# Mutating a minibinder against a Caulobacterales response regulatory domain

The starting design is an 85-residue minibinder that sets its second and third helices against a response regulatory domain-containing protein from Caulobacterales. All structures and outcomes here are computed predictions, and no binding has been measured.

Target sequence: MKPPSKVMIVEDEALVAMMVEDMLGDLGCEVAGSFGAVDDALAWLDSGQPAPDGAVLDVNIGGEMVFPVAEALREQGVPFVFATGYGDLPRRGFENVEVLAKPINVGALRQAIDKFRAG

Starting design: MSLIERLLEKLKNAPKAYEKANLIANVIRGGQRGEDVELLVRRLERFRAVLKKELAEADPGDVRRREDIRDLIGLIEEYLAAVAQ

Binder residues L23, V27, F47, V50 and L51 cover a hydrophobic patch formed by L15, V16, M18 and M19 on a target helix. At one end, binder R43 and R46 form salt bridges with target D22, and R43 also reaches D26. At the other, binder K16 pairs with target D12 and D58, K20 with target E13, and E19 with target K102, while N22 rests against target P103.

Each candidate is made from the incumbent, the best design so far, and compared with it.

## K16→Y

The K16→Y variant is predicted to reduce binding sharply relative to the incumbent. On binder helix 2, K16 pairs with target D12 and D58 and lies against E13. With tyrosine, the binder cannot be placed reliably, so the new contacts are unknown. A bulky, neutral ring may suit this acidic corner poorly. K16 stays.

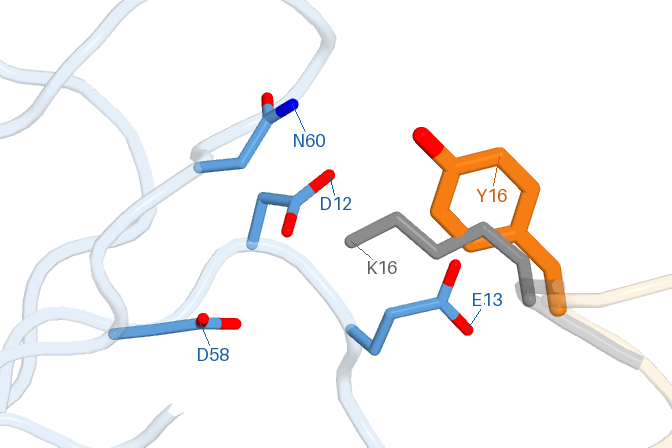
K16→Y, with the old side chain in gray, the new one in orange, and target D12, E13, D58 and N60 in blue. Dashes in these pictures mark polar contacts in a single prediction; some don't hold up in repeat predictions, and the text doesn't count them.

## K20→N + L51→F

With K20→N + L51→F, the binder likely ranks far below the incumbent. Binder K20 forms a salt bridge with target E13, and both K20 and L51 touch target L15. The candidate has no dependable binding geometry. Lost charge or crowding around L15 could be responsible, and the pair alone cannot separate them. Neither mutation is kept.

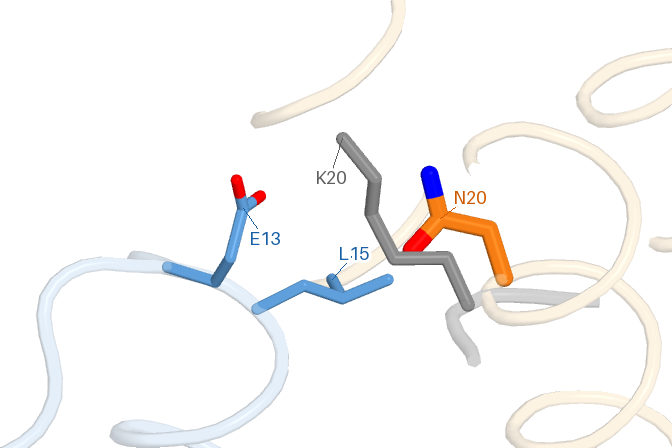
K20→N, shown with target E13 and L15.

## L51→F

Note on L51→F alone: it greatly weakens predicted affinity. The leucine on binder helix 3 meets target L15, and replacing it is enough to leave the complex unresolved. Phenylalanine is also hydrophobic, so its size and flat shape are the likelier problem. This could account for the previous result, while the effect of K20→N remains unknown. L51 stays.

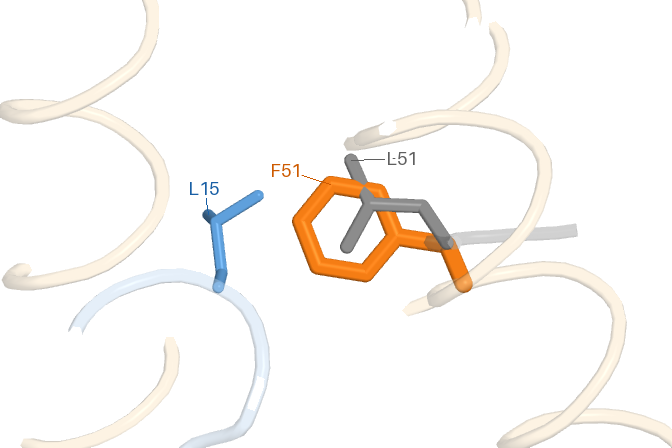
L51→F, shown with target L15.

## V37→P

The V37→P variant does essentially nothing to modelled binding. Neither residue makes lasting contact with the target from this position in binder helix 3. Proline often disrupts helices, but it appears to be tolerated here. The incumbent is unchanged.

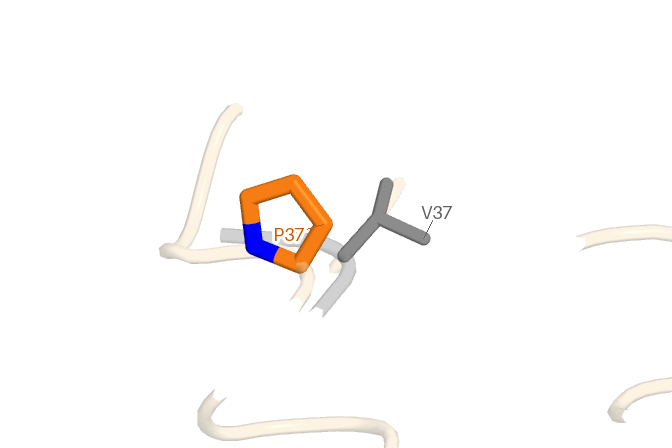
V37→P, with no target residue near enough to be drawn.

## V50→F

With V50→F, the binder likely ranks alongside the incumbent. Valine touches target L15 and M18, whereas phenylalanine touches A14 and L15. Nearby, binder K20 replaces K16 in lying against target E13. The ring seems to trade one hydrophobic contact for another, and it is not carried forward.

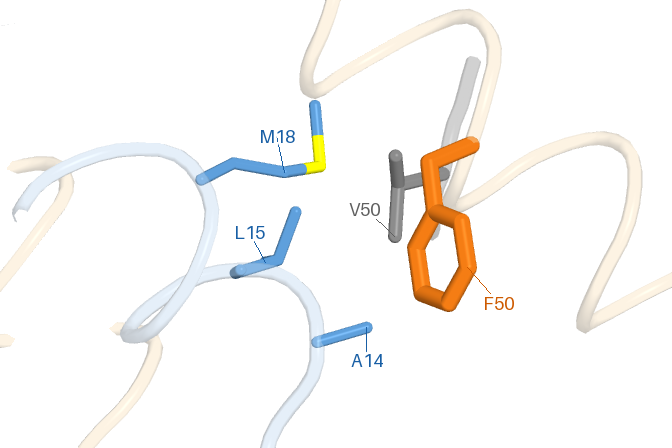
V50→F, shown with target A14, L15 and M18.

## V50→W

Note on V50→W: it leaves predicted affinity about as is. Tryptophan keeps target L15 and M18 and adds A14. Elsewhere, binder K20 settles against target E13 and R43 against target D22, while K16 loses its packing with target E13 and E19 with target K102. Position 50 appears to have room for bulk without rewarding it, so the starting design remains the incumbent.

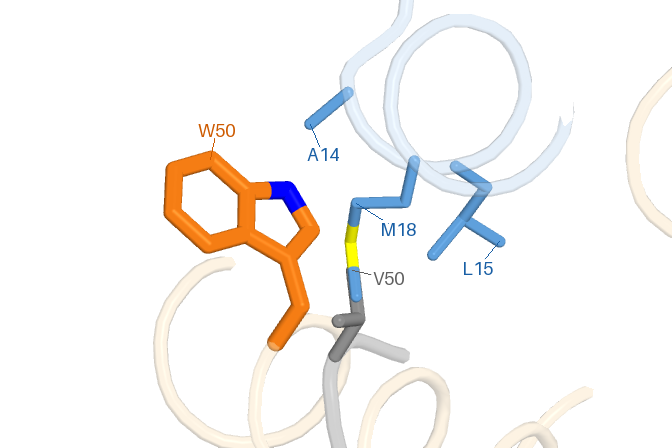
V50→W, shown with target A14, L15 and M18.

## F47→W + V50→Q

The F47→W + V50→Q variant improves predicted binding by a wide margin. Binder F47 lies over target L15, M18 and M19. W47 covers L15, M19 and D22, and donates a hydrogen bond to D22. Binder Q50 keeps the valine's partners, target L15 and M18.

The surroundings shift too. Binder E19, I24 and R43 gain packing against target P103, M19 and D22 respectively. E19 no longer sits near the like charge of target E11, and binder L23 lets go of target L15 and V16.

Tryptophan plausibly suits the border between hydrophobic and acidic surface, since it offers both a broad ring and an NH group. Neither mutation is tested alone, however, so the gain belongs to the pair. This candidate becomes the incumbent.

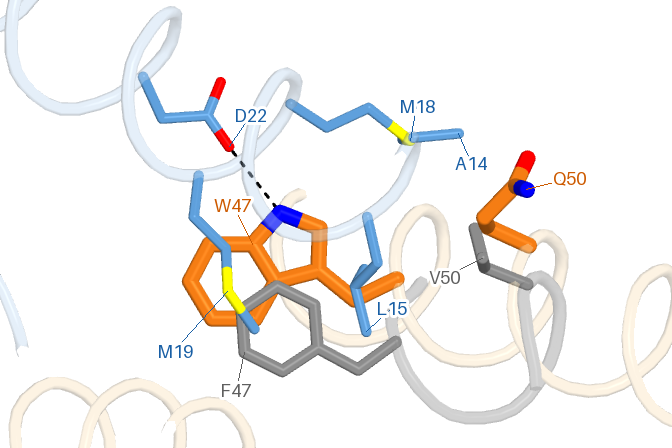
F47→W + V50→Q, shown with target A14, L15, M18, M19 and D22.

## I24→Y

With I24→Y, the binder is expected to rank far below the incumbent. On helix 2, I24 now touches target M19 in the middle of the hydrophobic patch. The tyrosine variant yields no trustworthy complex, perhaps because a long ring with a polar tip cannot fit where isoleucine does. I24 stays.

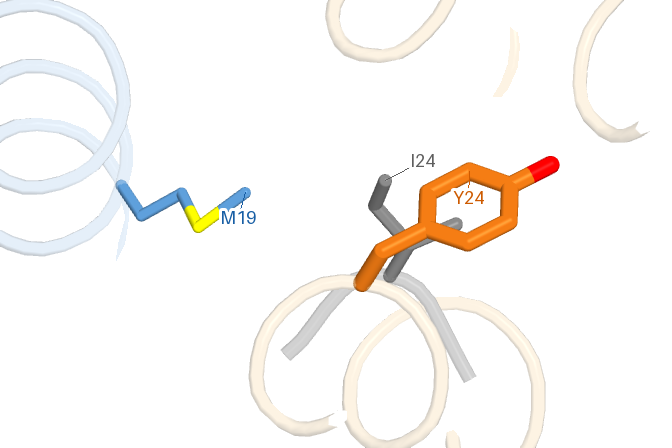
I24→Y, shown with target M19.

## R43→N

Note on R43→N: it severely weakens computed affinity. From binder helix 3, R43 lies along target D22 and forms salt bridges with D22 and D26. With asparagine, the binder's placement becomes uncertain. The short, neutral amide probably lacks both the reach and the charge to engage these aspartates. R43 stays.

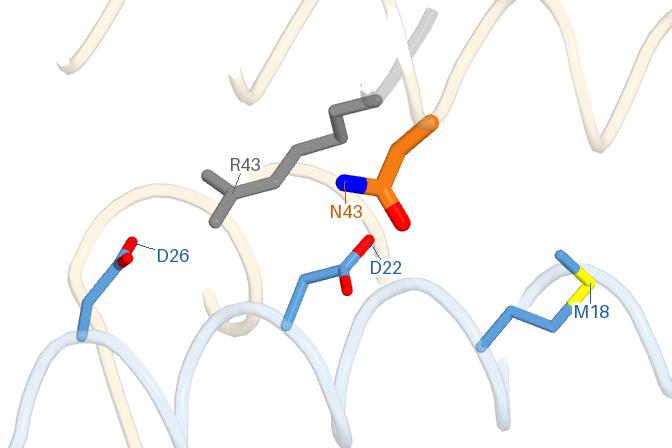
R43→N, with the variant laid onto the earlier design's pose beside target M18, D22 and D26.

## E19→D

The E19→D variant makes essentially no difference to predicted binding. Binder E19 touches target V16, K102 and P103 and forms a salt bridge with K102. The shorter aspartate still touches K102 and P103 but gives up V16 and the salt bridge, and binder K16 slips off target E13. This suggests that the ion pair adds little on balance. The incumbent keeps E19.

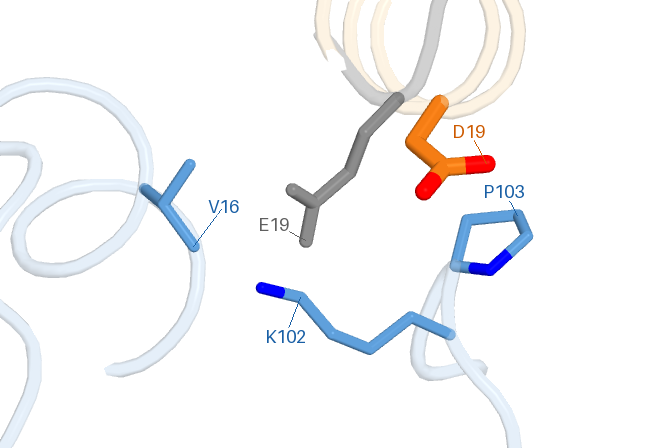
E19→D, shown with target V16, K102 and P103.

## N22→V

With N22→V, the binder likely ranks above the incumbent. Both side chains reach from helix 2 to P103 in a target loop, so no new partner explains the gain. One reading is that a small hydrocarbon matches the nonpolar proline ring better than an amide does. V22 is carried forward with W47 and Q50.

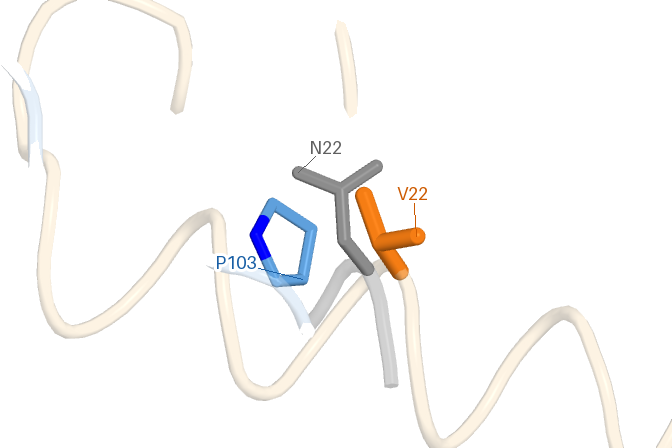
N22→V, shown with target P103.

## K16→I

Note on K16→I: predicted affinity stays about level. In this incumbent, binder K16 only lies against target E13, without its original salt bridges, and isoleucine does the same. Binder E54 moves near the like charge of E13 as binder E19 moves away.

The charge at position 16 therefore seems dispensable in this background. The contrast with K16→Y could reflect the ring's shape or the different starting contacts. K16 stays.

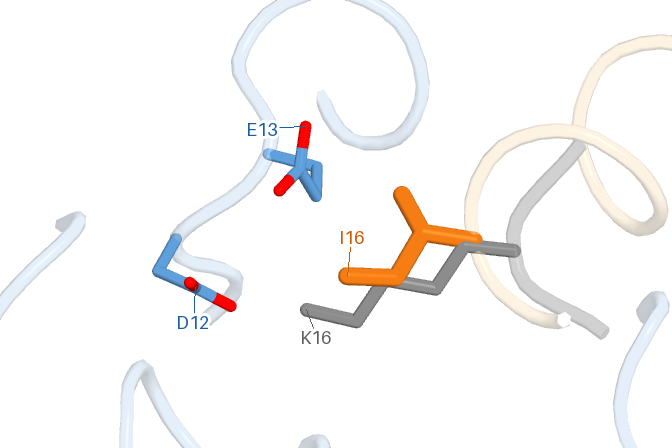
K16→I, shown with target D12 and E13.

## R43→A

The R43→A variant greatly reduces modelled binding. Alanine removes the charged group that pairs with target D22 and D26, and no well-defined complex emerges. Since a polar and a nonpolar replacement fare alike, arginine's length and positive charge are probably what matter. R43 is retained.

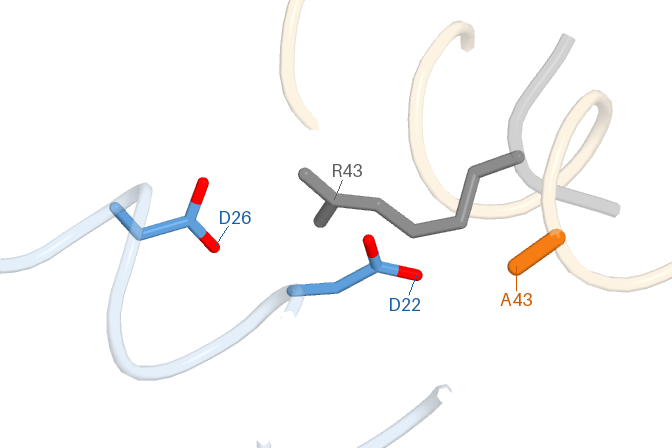
R43→A, with the variant laid onto the earlier design's pose beside target D22 and D26.

## Q50→T

With Q50→T, the binder likely ranks below the incumbent. Both residues touch target L15 and M18, so the contacts do not explain the drop. Threonine branches close to the backbone and is less favorable in helices than glutamine, which may be a cost to binder helix 3. Q50 stays.

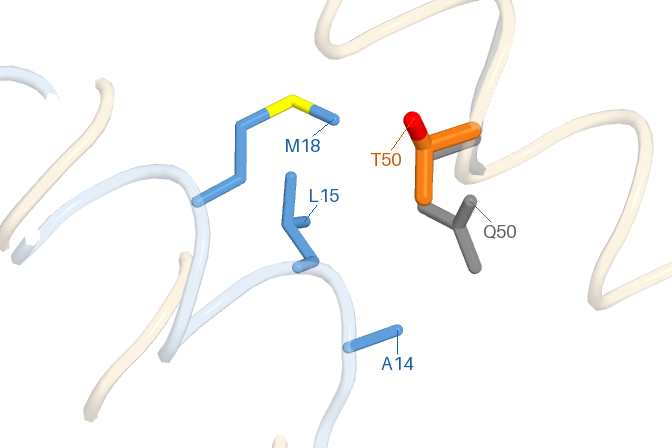
Q50→T, shown with target A14, L15 and M18.

## L23→Y

Note on L23→Y: it improves predicted affinity. On binder helix 2, L23 touches target M19 and P103. Tyrosine keeps these, extends to target M23 and I104, and forms a hydrogen bond with the I104 backbone. Binder Y18 also comes to rest against target P103, and binder K20 against target M19.

The ring appears to span the space between the target's helix and loop, where its hydroxyl finds a partner that leucine could not use. Y23 joins the incumbent.

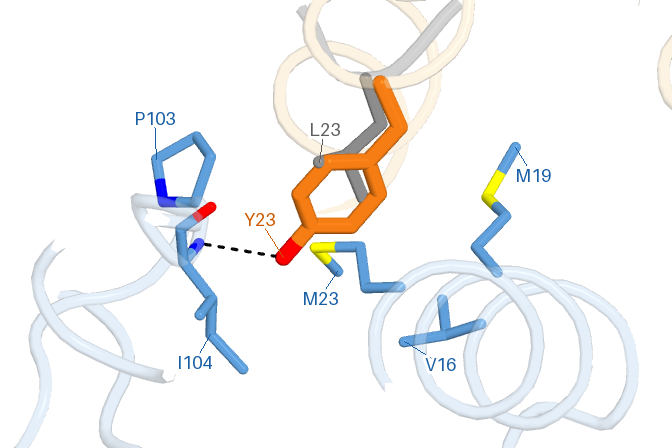
L23→Y, shown with target V16, M19, M23, P103 and I104.

## E19→L + K20→Y

The E19→L + K20→Y variant is predicted to reduce binding steeply. Binder L19 stays against target K102 and P103 and removes a like charge near target E13, but loses V16 and the K102 salt bridge. Binder Y20 keeps target L15 and V16, loses M19, and replaces the E13 salt bridge with a hydrogen bond.

Although binder K16 gains contact with target E13, binder Y18, Y23 and I24 lose their packing against target P103, I104 and M19 respectively. Helix 2 may be seated less well overall. E19→D suggests that losing the K102 salt bridge is not enough to explain the drop, but neither mutation is isolated here. Both are set aside.

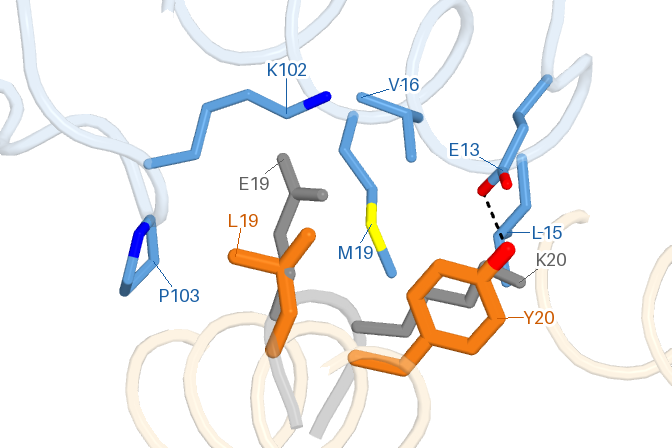
E19→L + K20→Y, shown with target E13, L15, V16, M19, K102 and P103.

## A49→E

With A49→E, the binder is expected to rank level with the incumbent. Neither side chain engages the target consistently from this spot on helix 3, so the added charge probably lies too far from the acidic surface to matter. A49 stays.

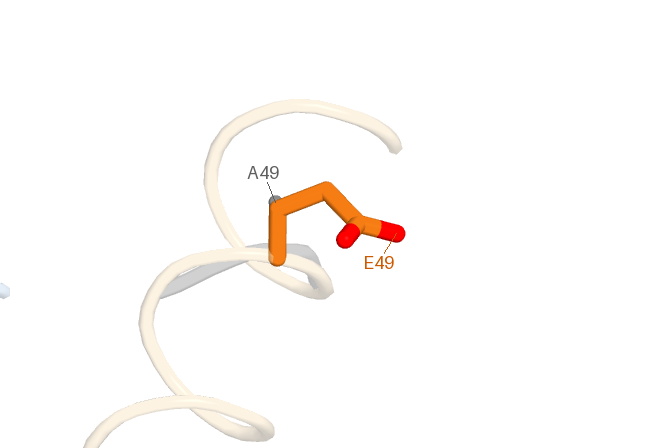
A49→E, with no target residue near enough to be drawn.

## V22→L

Note on V22→L: it weakens predicted affinity. Leucine still touches target P103, but binder Y18 loses that proline, E19 loses target V16, and K20 loses target M19. The longer side chain may prop helix 2 away from the surface. Taken with N22→V, this suggests that the position favors a residue that is both nonpolar and compact. V22 stays.

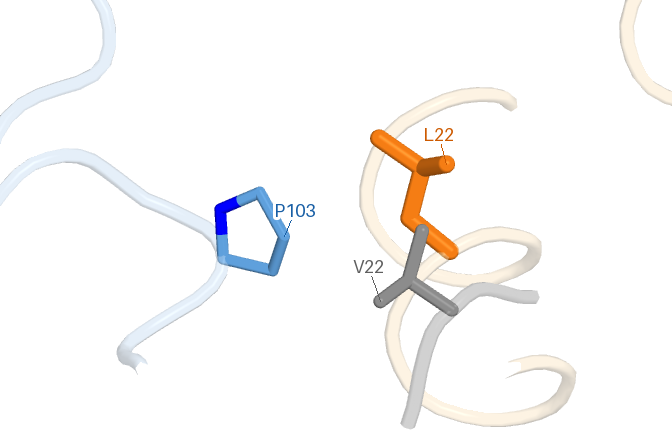
V22→L, shown with target P103.

## The resulting design

The best design of the series carries N22→V + L23→Y + F47→W + V50→Q. It is predicted to bind far better than the start, and its interface is modelled with confidence.

Final sequence: MSLIERLLEKLKNAPKAYEKAVYIANVIRGGQRGEDVELLVRRLERWRAQLKKELAEADPGDVRRREDIRDLIGLIEEYLAAVAQ

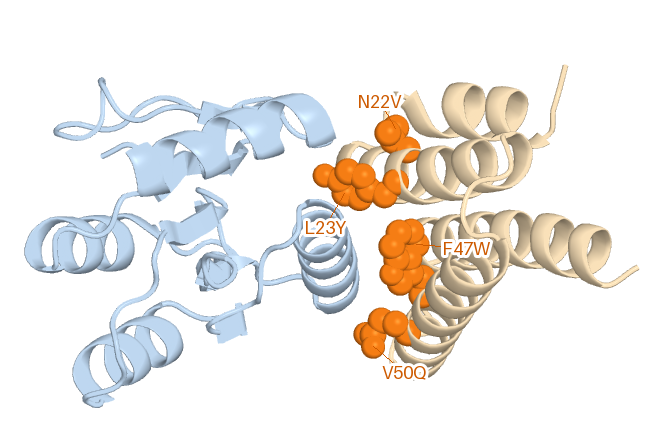
The whole final complex, with the target in pale blue, the binder in pale orange, and side chains that differ from the start as orange spheres.

## What this target wants from a binder

The predictions favor a closely fitted cover over target L15, M18 and M19. Binder positions 24 and 51 do well with the aliphatic isoleucine and leucine. W47 and Q50 are favored as a pair, with the tryptophan lying across the patch and hydrogen bonding to target D22.

At the target loop around P103 and I104, the predictions favor a compact nonpolar residue at binder position 22 and a tyrosine at 23 that can reach the backbone. At the acidic edges, the clearest preference is for arginine at binder position 43, facing target D22 and D26. Binder R46 and K20 supply further positive charge opposite target D22 and E13 respectively, though neither is tested alone.

The predictions disfavor short neutral residues at binder position 43, aromatic rings at 24 or 51, leucine at 22, threonine at 50, and E19→L + K20→Y. Tyrosine at 16 is also disfavored, at least in the starting design. Extra bulk at 50, a shorter acid at 19, and the mutations away from the interface at 37 and 49 bring no predicted gain.